Nanobody design against Vibrio conjugative transfer protein TrbG

Target sequence, from TrbG: MNSLYERQETEKEAKQISDGLSIDDLNFEYEVEGNTHFTPVRVYNNSKKTILEMPRSVETNKLPSLLVINAGQRELINYRFRNGKFIVDGLPDHIALLLGTEDHQQTVLIKRKEGE

Starting nanobody, numbered sequentially like the target rather than by an antibody scheme: QVQLVESGGGLVQAGGSLRLSCAASGSNLKGFDTGWYRQAPGKQRELVAAIFGDVIPYYADSVKGRFTISRDNAKNTVYLQMNSLKPGDTAVYYCNLLRVIDDGAQDYWGQGTQVTVSS

The predicted pose of the binder on its target:
């Protein structure tokens, strides 16, 4: 249950993400592969940052780790997790979300399509 | 102790084929994302092909349609079939196992096998 302050903070963050660009500048051209409890609901970018909207199930489970792949390079890129979203600086070619145990690794692979 | 041993490299003419093998010991491949990386002189190591989550293949654009990654869990071995080789594929090829569990990432590398593609 969100408090008034939490709702206000969430609204400010959503507005901040959208304030730098019109809705016409958002790019939703992504392929997402992998069926897990942490598979993103939606992936898009605003030409500066990549947004992964995560399902509610991550709120009660361990978060996946984020591996960024850009031009074949595994890279450390600044990201934040807030209000159910991973926010990644830049427009990586691929993002892998990893969560595993000794016998089983679950992975979601996110690919940015050509024509961004 | 996890060890990865690559084999199958060598010299081949452009248009030829090679099959690389990576034999793992000390742990089962099951439970890892598996991949092949390559490093040409003067360049950074790059991901060429991977199997994420046991079933999701990844291929770099430069090798799509020419390379095929596969895994045989019973033999504890990862393969890279390389067809239609080009001089630009010349590099040391490394096998990698990666998984993330409670105490962080387990990221294992082999010693590499040289692939040289002549004109």
């Amino acid at each position: 249950m969100n408090s008034l302050y939490e709702r206000q903070e969430t609204e400010k963050e959503a507005k901040q993400i959208s304030d730098g660009l019109s809705i016409d500048d958002l790019n939703f051209e992504y392929e997402v592969e992998g069926n897990t409890h942490f598979t993103p609901v939606r992936v898009y970018n605003n030409s500066k940052k990549t947004i992964l909207e995560m399902p509610r199930s991550v709120e009660t489970n361990k978060l996946p780790s984020l591996l960024v792949i850009n031009a074949g390079q595994r890279e450390l890129i600044n990201y934040r997790f807030r209000n159910g979203k991973f926010i990644v600086d830049g427009l990586p070619d691929h993002i892998a979300l990893l969560l595993g145990t000794e016998d089983h690794q679950q992975t979601v692979l996110i690919k940015r399509k050509e024509g961004e | 102790q996890v060890q990865l041993v690559e084999s199958g490299g060598g010299l081949v003419q452009a248009g030829g084929s090679l099959r690389l093998s990576c034999a793992a010991s000390g742990s089962n491949l099951k439970g890892f994302d598996t991949g092949w990386y390559r490093q040409a002189p003067g360049k950074q190591r790059e991901l060429v092909a991977a199997i994420f989550g046991d079933v999701i293949p990844y291929y770099a654009d430069s090798v799509k349609g020419r390379f095929t990654i596969s895994r045989d869990n019973a033999k504890n071995t990862v393969y890279l079939q390389m067809n239609s080789l080009k001089p630009g594929d010349t590099a040391v090829y490394y096998c990698n196992l990666l998984r993330v569990i409670d105490d962080g990432a387990q990221d294992y590398w082999g010693q590499g096998t040289q692939v040289t593609v002549s004109s």

All structures and outcomes described here were computed, and none was measured.

1. We begin with D103N, in CDR3 of the starting nanobody, our first template. Asp103 had no steady contact with the target. Predicted affinity was essentially unchanged, and the template stayed. The new Asn103 grazed the target's Ser65, while the binder's Val100 stopped packing against that serine, so a small gain may have offset a small loss.

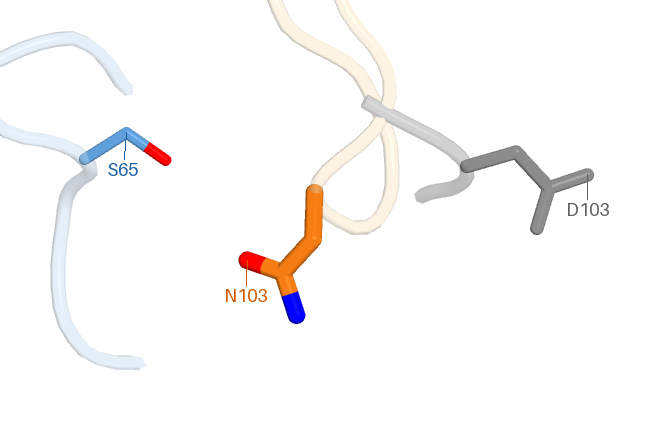
D103N near target Ser65, with the old binder laid onto the new pose and, as in all close-ups, the old side chain gray, the new one orange and target residues blue. Throughout, dashed lines are the polar contacts of just the one model drawn; the text goes by what most predictions agree on, which may be fewer bonds.

2. In CDR2, Y58G removed a tyrosine that lay against the target's strand residues His94 and Leu109. The predicted effect was strongly negative, and the replacement was dropped. The mutant could not be placed reliably on the target. Glycine has no side chain to cover that surface and also loosens the backbone, and either change could account for the loss.

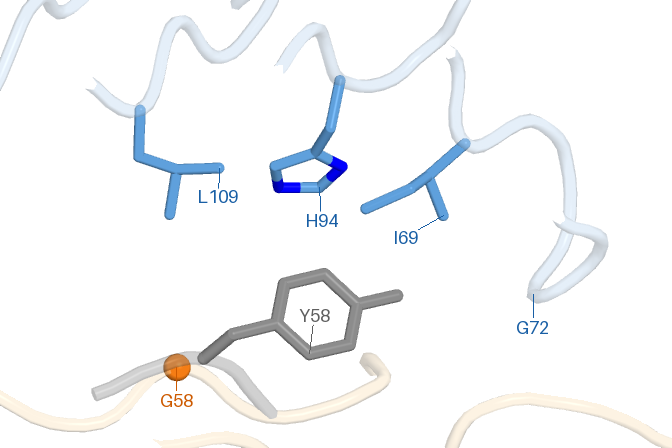
Y58G laid onto the earlier design's pose, with target Ile69, Gly72, His94 and Leu109.

3. One position earlier, P57L replaced a CDR2 proline that made no lasting target contact. Predicted affinity was much lower, so the template was retained. No dependable pose emerged, and the contacts offered no explanation. Position 57 lay between the binder's Ile56 and Tyr58, both of which touched the target, so leucine may have disturbed their placement.

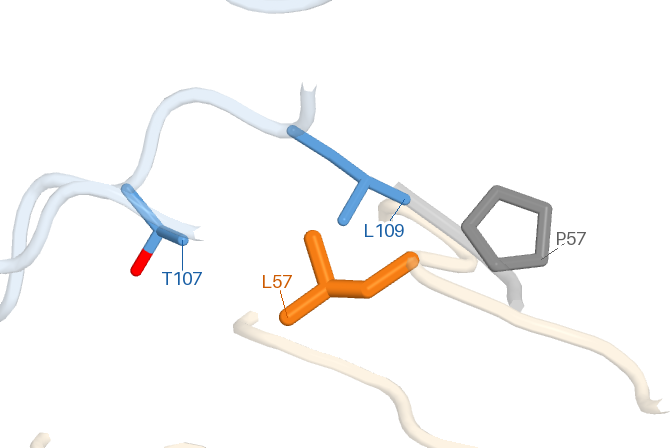
P57L laid onto the earlier design's pose, with target Thr107 and Leu109.

4. Arg99 in CDR3 rested against the target's loop residue Glu102 and hydrogen-bonded to its backbone. With R99Y, the predicted effect was strongly negative, and arginine stayed. The mutant's binding mode was uncertain. A rigid, neutral ring probably could not stand in for a long, flexible, positively charged hydrogen-bond donor beside this acidic loop.

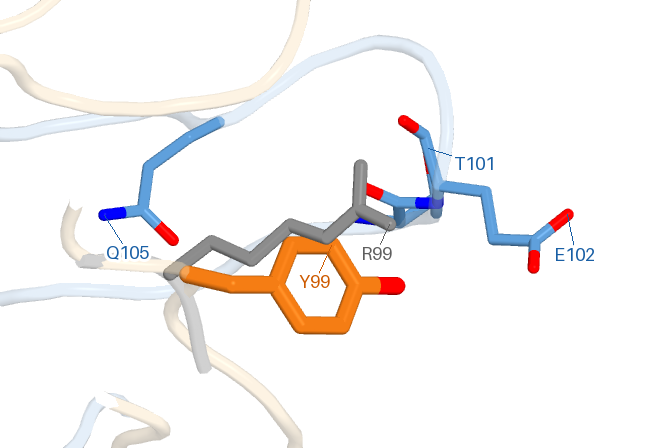
R99Y laid onto the earlier design's pose, with target Thr101, Glu102 and Gln105.

5. The next mutant, D107S, altered the CDR3 aspartate that formed a salt bridge with the target's Arg74. Predicted affinity was far lower, and we kept the template. No convincing complex was obtained. Serine is shorter and uncharged, which suggests that the ion pair helped anchor the nanobody to this target loop.

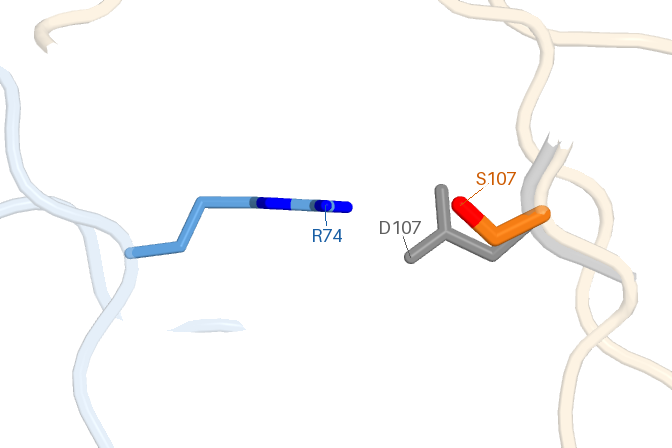
D107S laid onto the earlier design's pose, with target Arg74.

6. G53Q added a side chain in CDR2, where Gly53 had only brushed the target's Gln105 and Thr107. The predicted effect was negative, so it was not carried forward. The nanobody took a different pose, in which Gln53 packed against target Lys62, Leu98 and Leu99 and hydrogen-bonded to Ser65 and the backbones of Leu63 and Leu98. Glutamine perhaps did not fit the original arrangement, and its new contacts did not make up for leaving it.

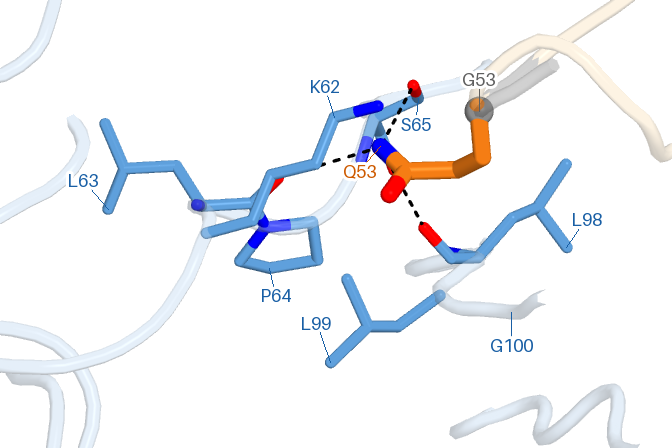
G53Q with the old binder laid onto the new pose, showing target Lys62, Leu63, Pro64, Ser65, Leu98, Leu99 and Gly100.

7. G53A put just a methyl group on the same glycine, next to target Gln105 and Thr107. Here predicted affinity was much lower, and glycine again remained. The model gave no trustworthy pose. Taken together, the two replacements suggested that this site lacked room for a side chain or needed a backbone shape that glycine adopts most easily.

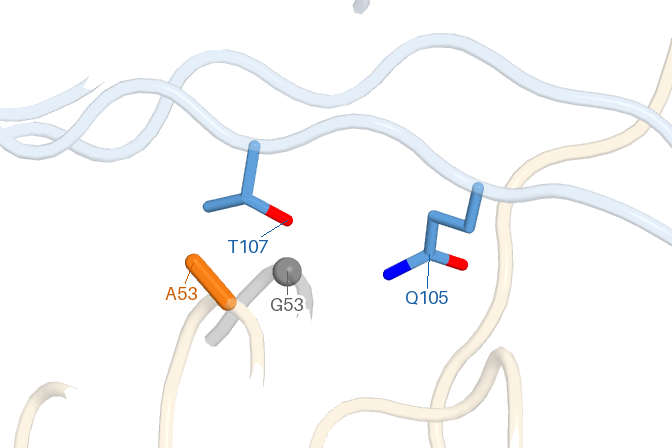
G53A with target Gln105 and Thr107.

8. We return to Pro57, the CDR2 residue without a steady target contact, with P57I. The predicted effect was positive, and this mutant became the template. Ile57 made no steady contact either, so the contacts did not explain the gain. Since leucine had fared so badly, hydrophobicity or removal of proline could not be the whole story. Isoleucine branches at its beta carbon and favors an extended backbone, which may have positioned its neighbors better.

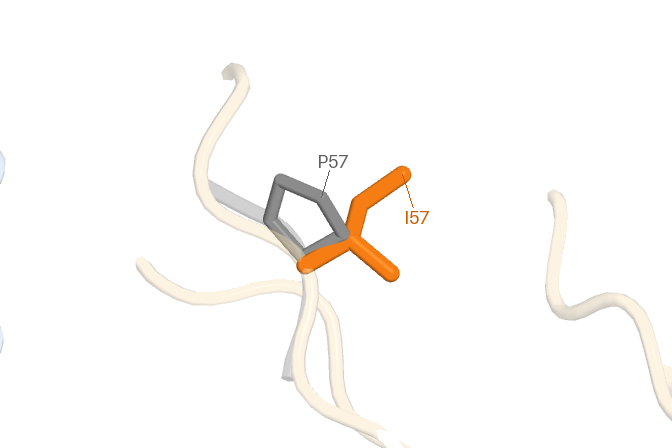
P57I, with no target residue close enough to be drawn.

9. D103N was then applied to the Ile57 template, where Asp103 still had no consistent partner on the target. This time predicted affinity was lower, and aspartate was kept. Asn103 lightly touched target Leu63 and Ser65, while the binder's Arg99 lost its packing against target Glu102. A small shift in CDR3 may have been responsible. The same replacement had been neutral before, so its effect appeared to depend on the template.

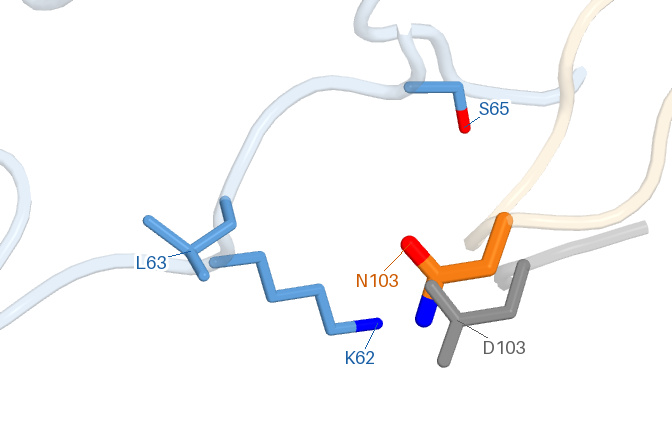
D103N with target Lys62, Leu63 and Ser65.

10. A105E introduced an acid at a CDR3 alanine that did not steadily touch the target. The predicted effect was neutral, leaving the template as it was. Glu105 only skimmed target Arg74, and the binder's Leu98 lost a backbone hydrogen bond to target Gln105. With the binder's Asp107 already paired to Arg74, a second acid probably had little to add.

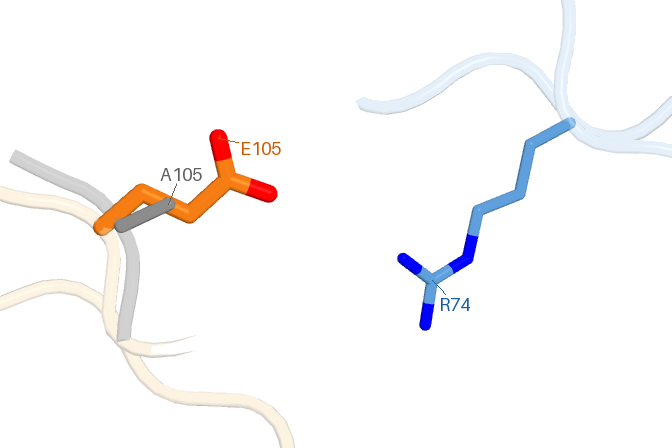
A105E with target Arg74.

11. V100F enlarged a central CDR3 residue. Val100 packed against target Ser65 and Leu98, and its backbone hydrogen-bonded to Gln105 and to the backbone of Gly100. Predicted affinity hardly moved, and valine stayed. Phe100 preserved all those contacts, but the binder's Asp33 and Leu98 lost their packing on target Gln105 and Leu98, respectively. The tolerance may reflect the role of the backbone, which both residues share, while the ring seemed to be accommodated at the expense of nearby packing.

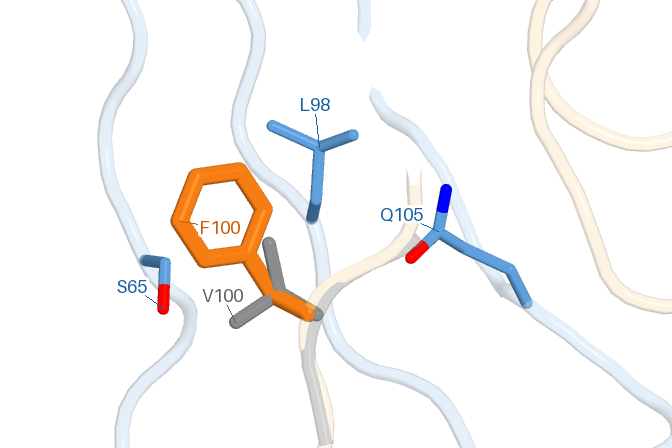
V100F with target Ser65, Leu98 and Gln105.

12. Back in CDR2, D54G removed an aspartate side chain that had no stable target contact. Predicted affinity was higher, and the mutant, carrying P57I+D54G, became the template. Gly54 made no stable contact either, so any explanation is tentative. A second glycine beside Gly53 may have eased the turn of the loop, or losing a negative charge may have helped.

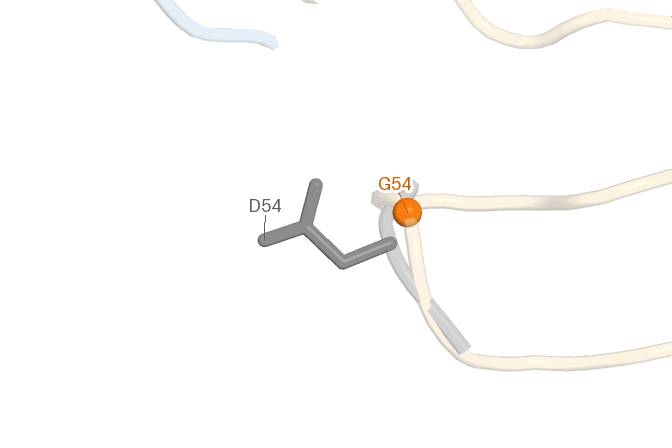
D54G, with no target residue close enough to be drawn.

13. Q106S shortened a CDR3 glutamine that did not engage the target consistently. The predicted effect was negligible, and the template was unchanged. Ser106 was equally uninvolved, as might be expected when one neutral polar residue replaces another outside the contact surface.

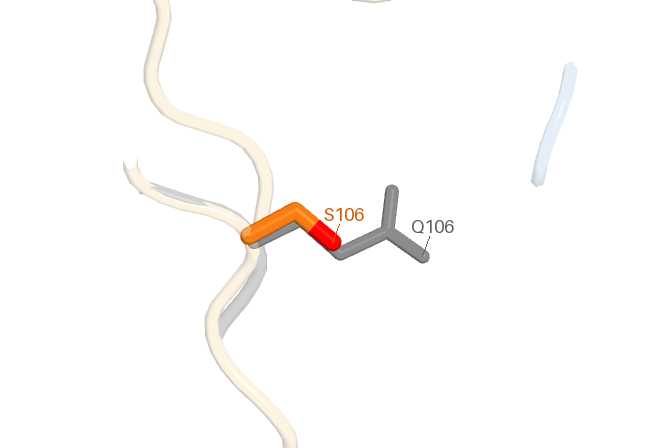
Q106S, with no target residue close enough to be drawn.

14. In CDR1, N28T replaced an asparagine that likewise lacked a steady target contact. The predicted effect was negative, so asparagine was retained. Thr28 gained no contact, and the binder's Asp33 stopped packing against target Thr107. The binder's Asp61 also no longer sat near the like-charged target Glu114, which by itself should have helped. A change in CDR1 shape may have reached Asp33, but the contacts explained this result only partly.

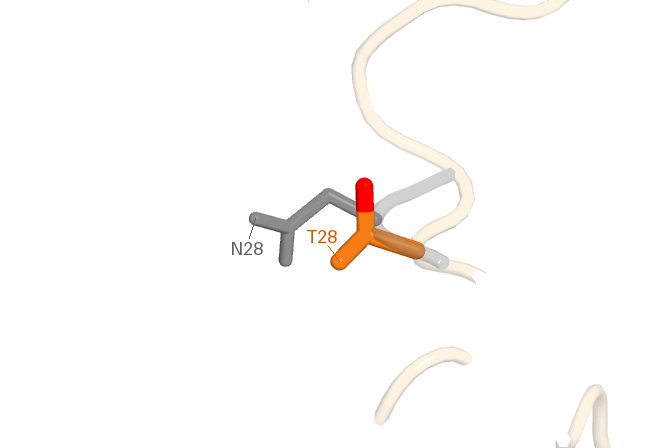
N28T, with no target residue close enough to be drawn.

15. F52W enlarged the CDR2 ring that lay on the target's strand residues Thr107 and Leu109. Predicted affinity was lower, and phenylalanine stayed. Trp52 kept both contacts and reached target Ile69, and the binder's Gly53 gained a backbone hydrogen bond to Thr107. However, the binder's Leu47 lost its packing on Ile69, and its Asp33 lost packing on Thr107. The larger ring seemed to displace its neighbors from surface they already covered.

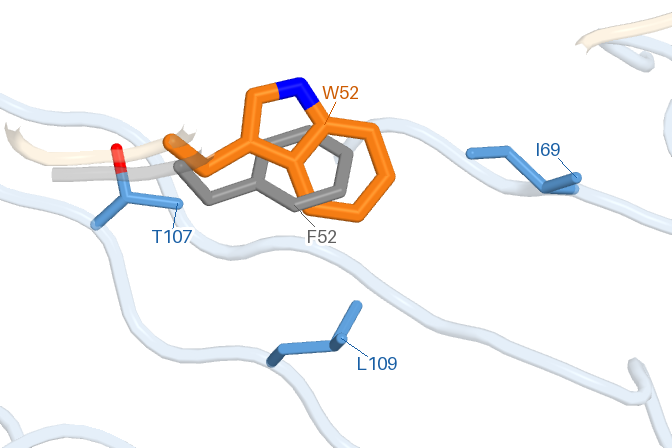
F52W with target Ile69, Thr107 and Leu109.

16. R99L changed the CDR3 arginine, which in this template packed against target Glu102 and Gln105 and hydrogen-bonded to the Glu102 backbone. The predicted effect was strongly negative, and the replacement was discarded. As with tyrosine, no reliable pose was found. Neither an aromatic nor an aliphatic residue had served here, pointing to a need for arginine's reach, charge or hydrogen bonding.

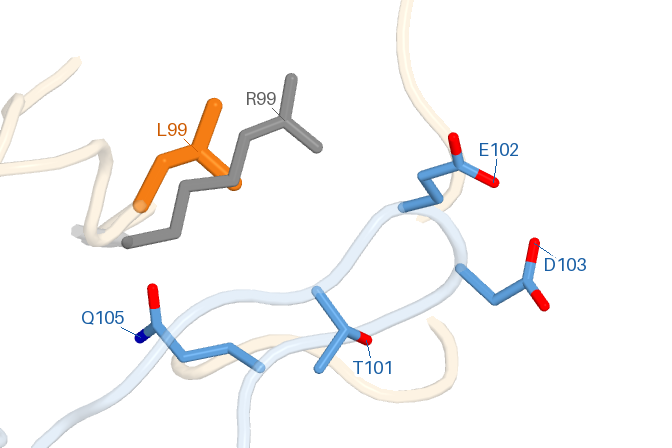
R99L laid onto the earlier design's pose, with target Thr101, Glu102, Asp103 and Gln105.

The best design overall was the template from mutant 12, P57I+D54G. It had a confidently modelled interface and much higher predicted affinity than the starting nanobody, although neither new residue steadily touched the target.

Final sequence: QVQLVESGGGLVQAGGSLRLSCAASGSNLKGFDTGWYRQAPGKQRELVAAIFGGVIIYYADSVKGRFTISRDNAKNTVYLQMNSLKPGDTAVYYCNLLRVIDDGAQDYWGQGTQVTVSS

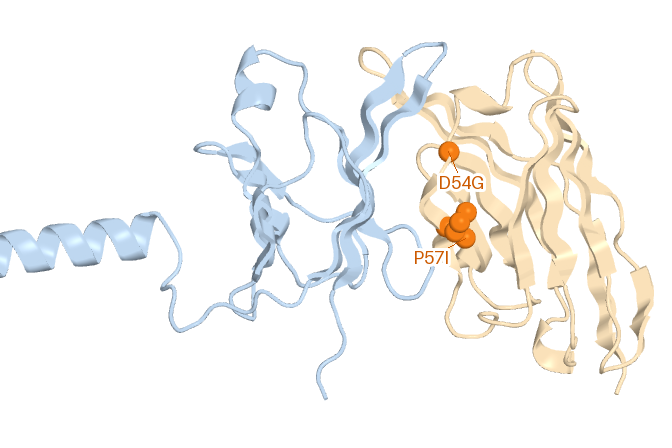
The whole final complex, with the target pale blue, the binder pale orange and the side chains that differ from the start shown as orange spheres.

So what did this target want from a binder? On its strands, the predictions favored aromatic cover of the right size: the binder's Tyr58 on His94 and Phe52 on Thr107 and Leu109. On its loops, they favored an acid, the binder's Asp107, opposite Arg74, and a long basic residue, Arg99, beside Glu102. Binder position 100 contributed backbone hydrogen bonds and accepted either valine or phenylalanine against target Ser65 and Leu98.

Other modelled contacts were never varied. These included hydrogen bonds from binder Asp33 to target Gln105 and Thr107, from binder Tyr37 and Asn96 to target Arg74, and from the framework's Gln44 and Leu47 to target Gln73 and Gly72. Binder Ile56 also packed against target Glu33 and Leu109.

Around these contacts, the predictions favored glycine at binder positions 53 and 54 and isoleucine at 57, probably for the shape of CDR2, along with keeping Asn28 and Asp103. They argued against adding a side chain at 53, placing leucine at 57, enlarging Phe52, stripping away the Tyr58 ring, or giving up the charged side chain at 99 or 107.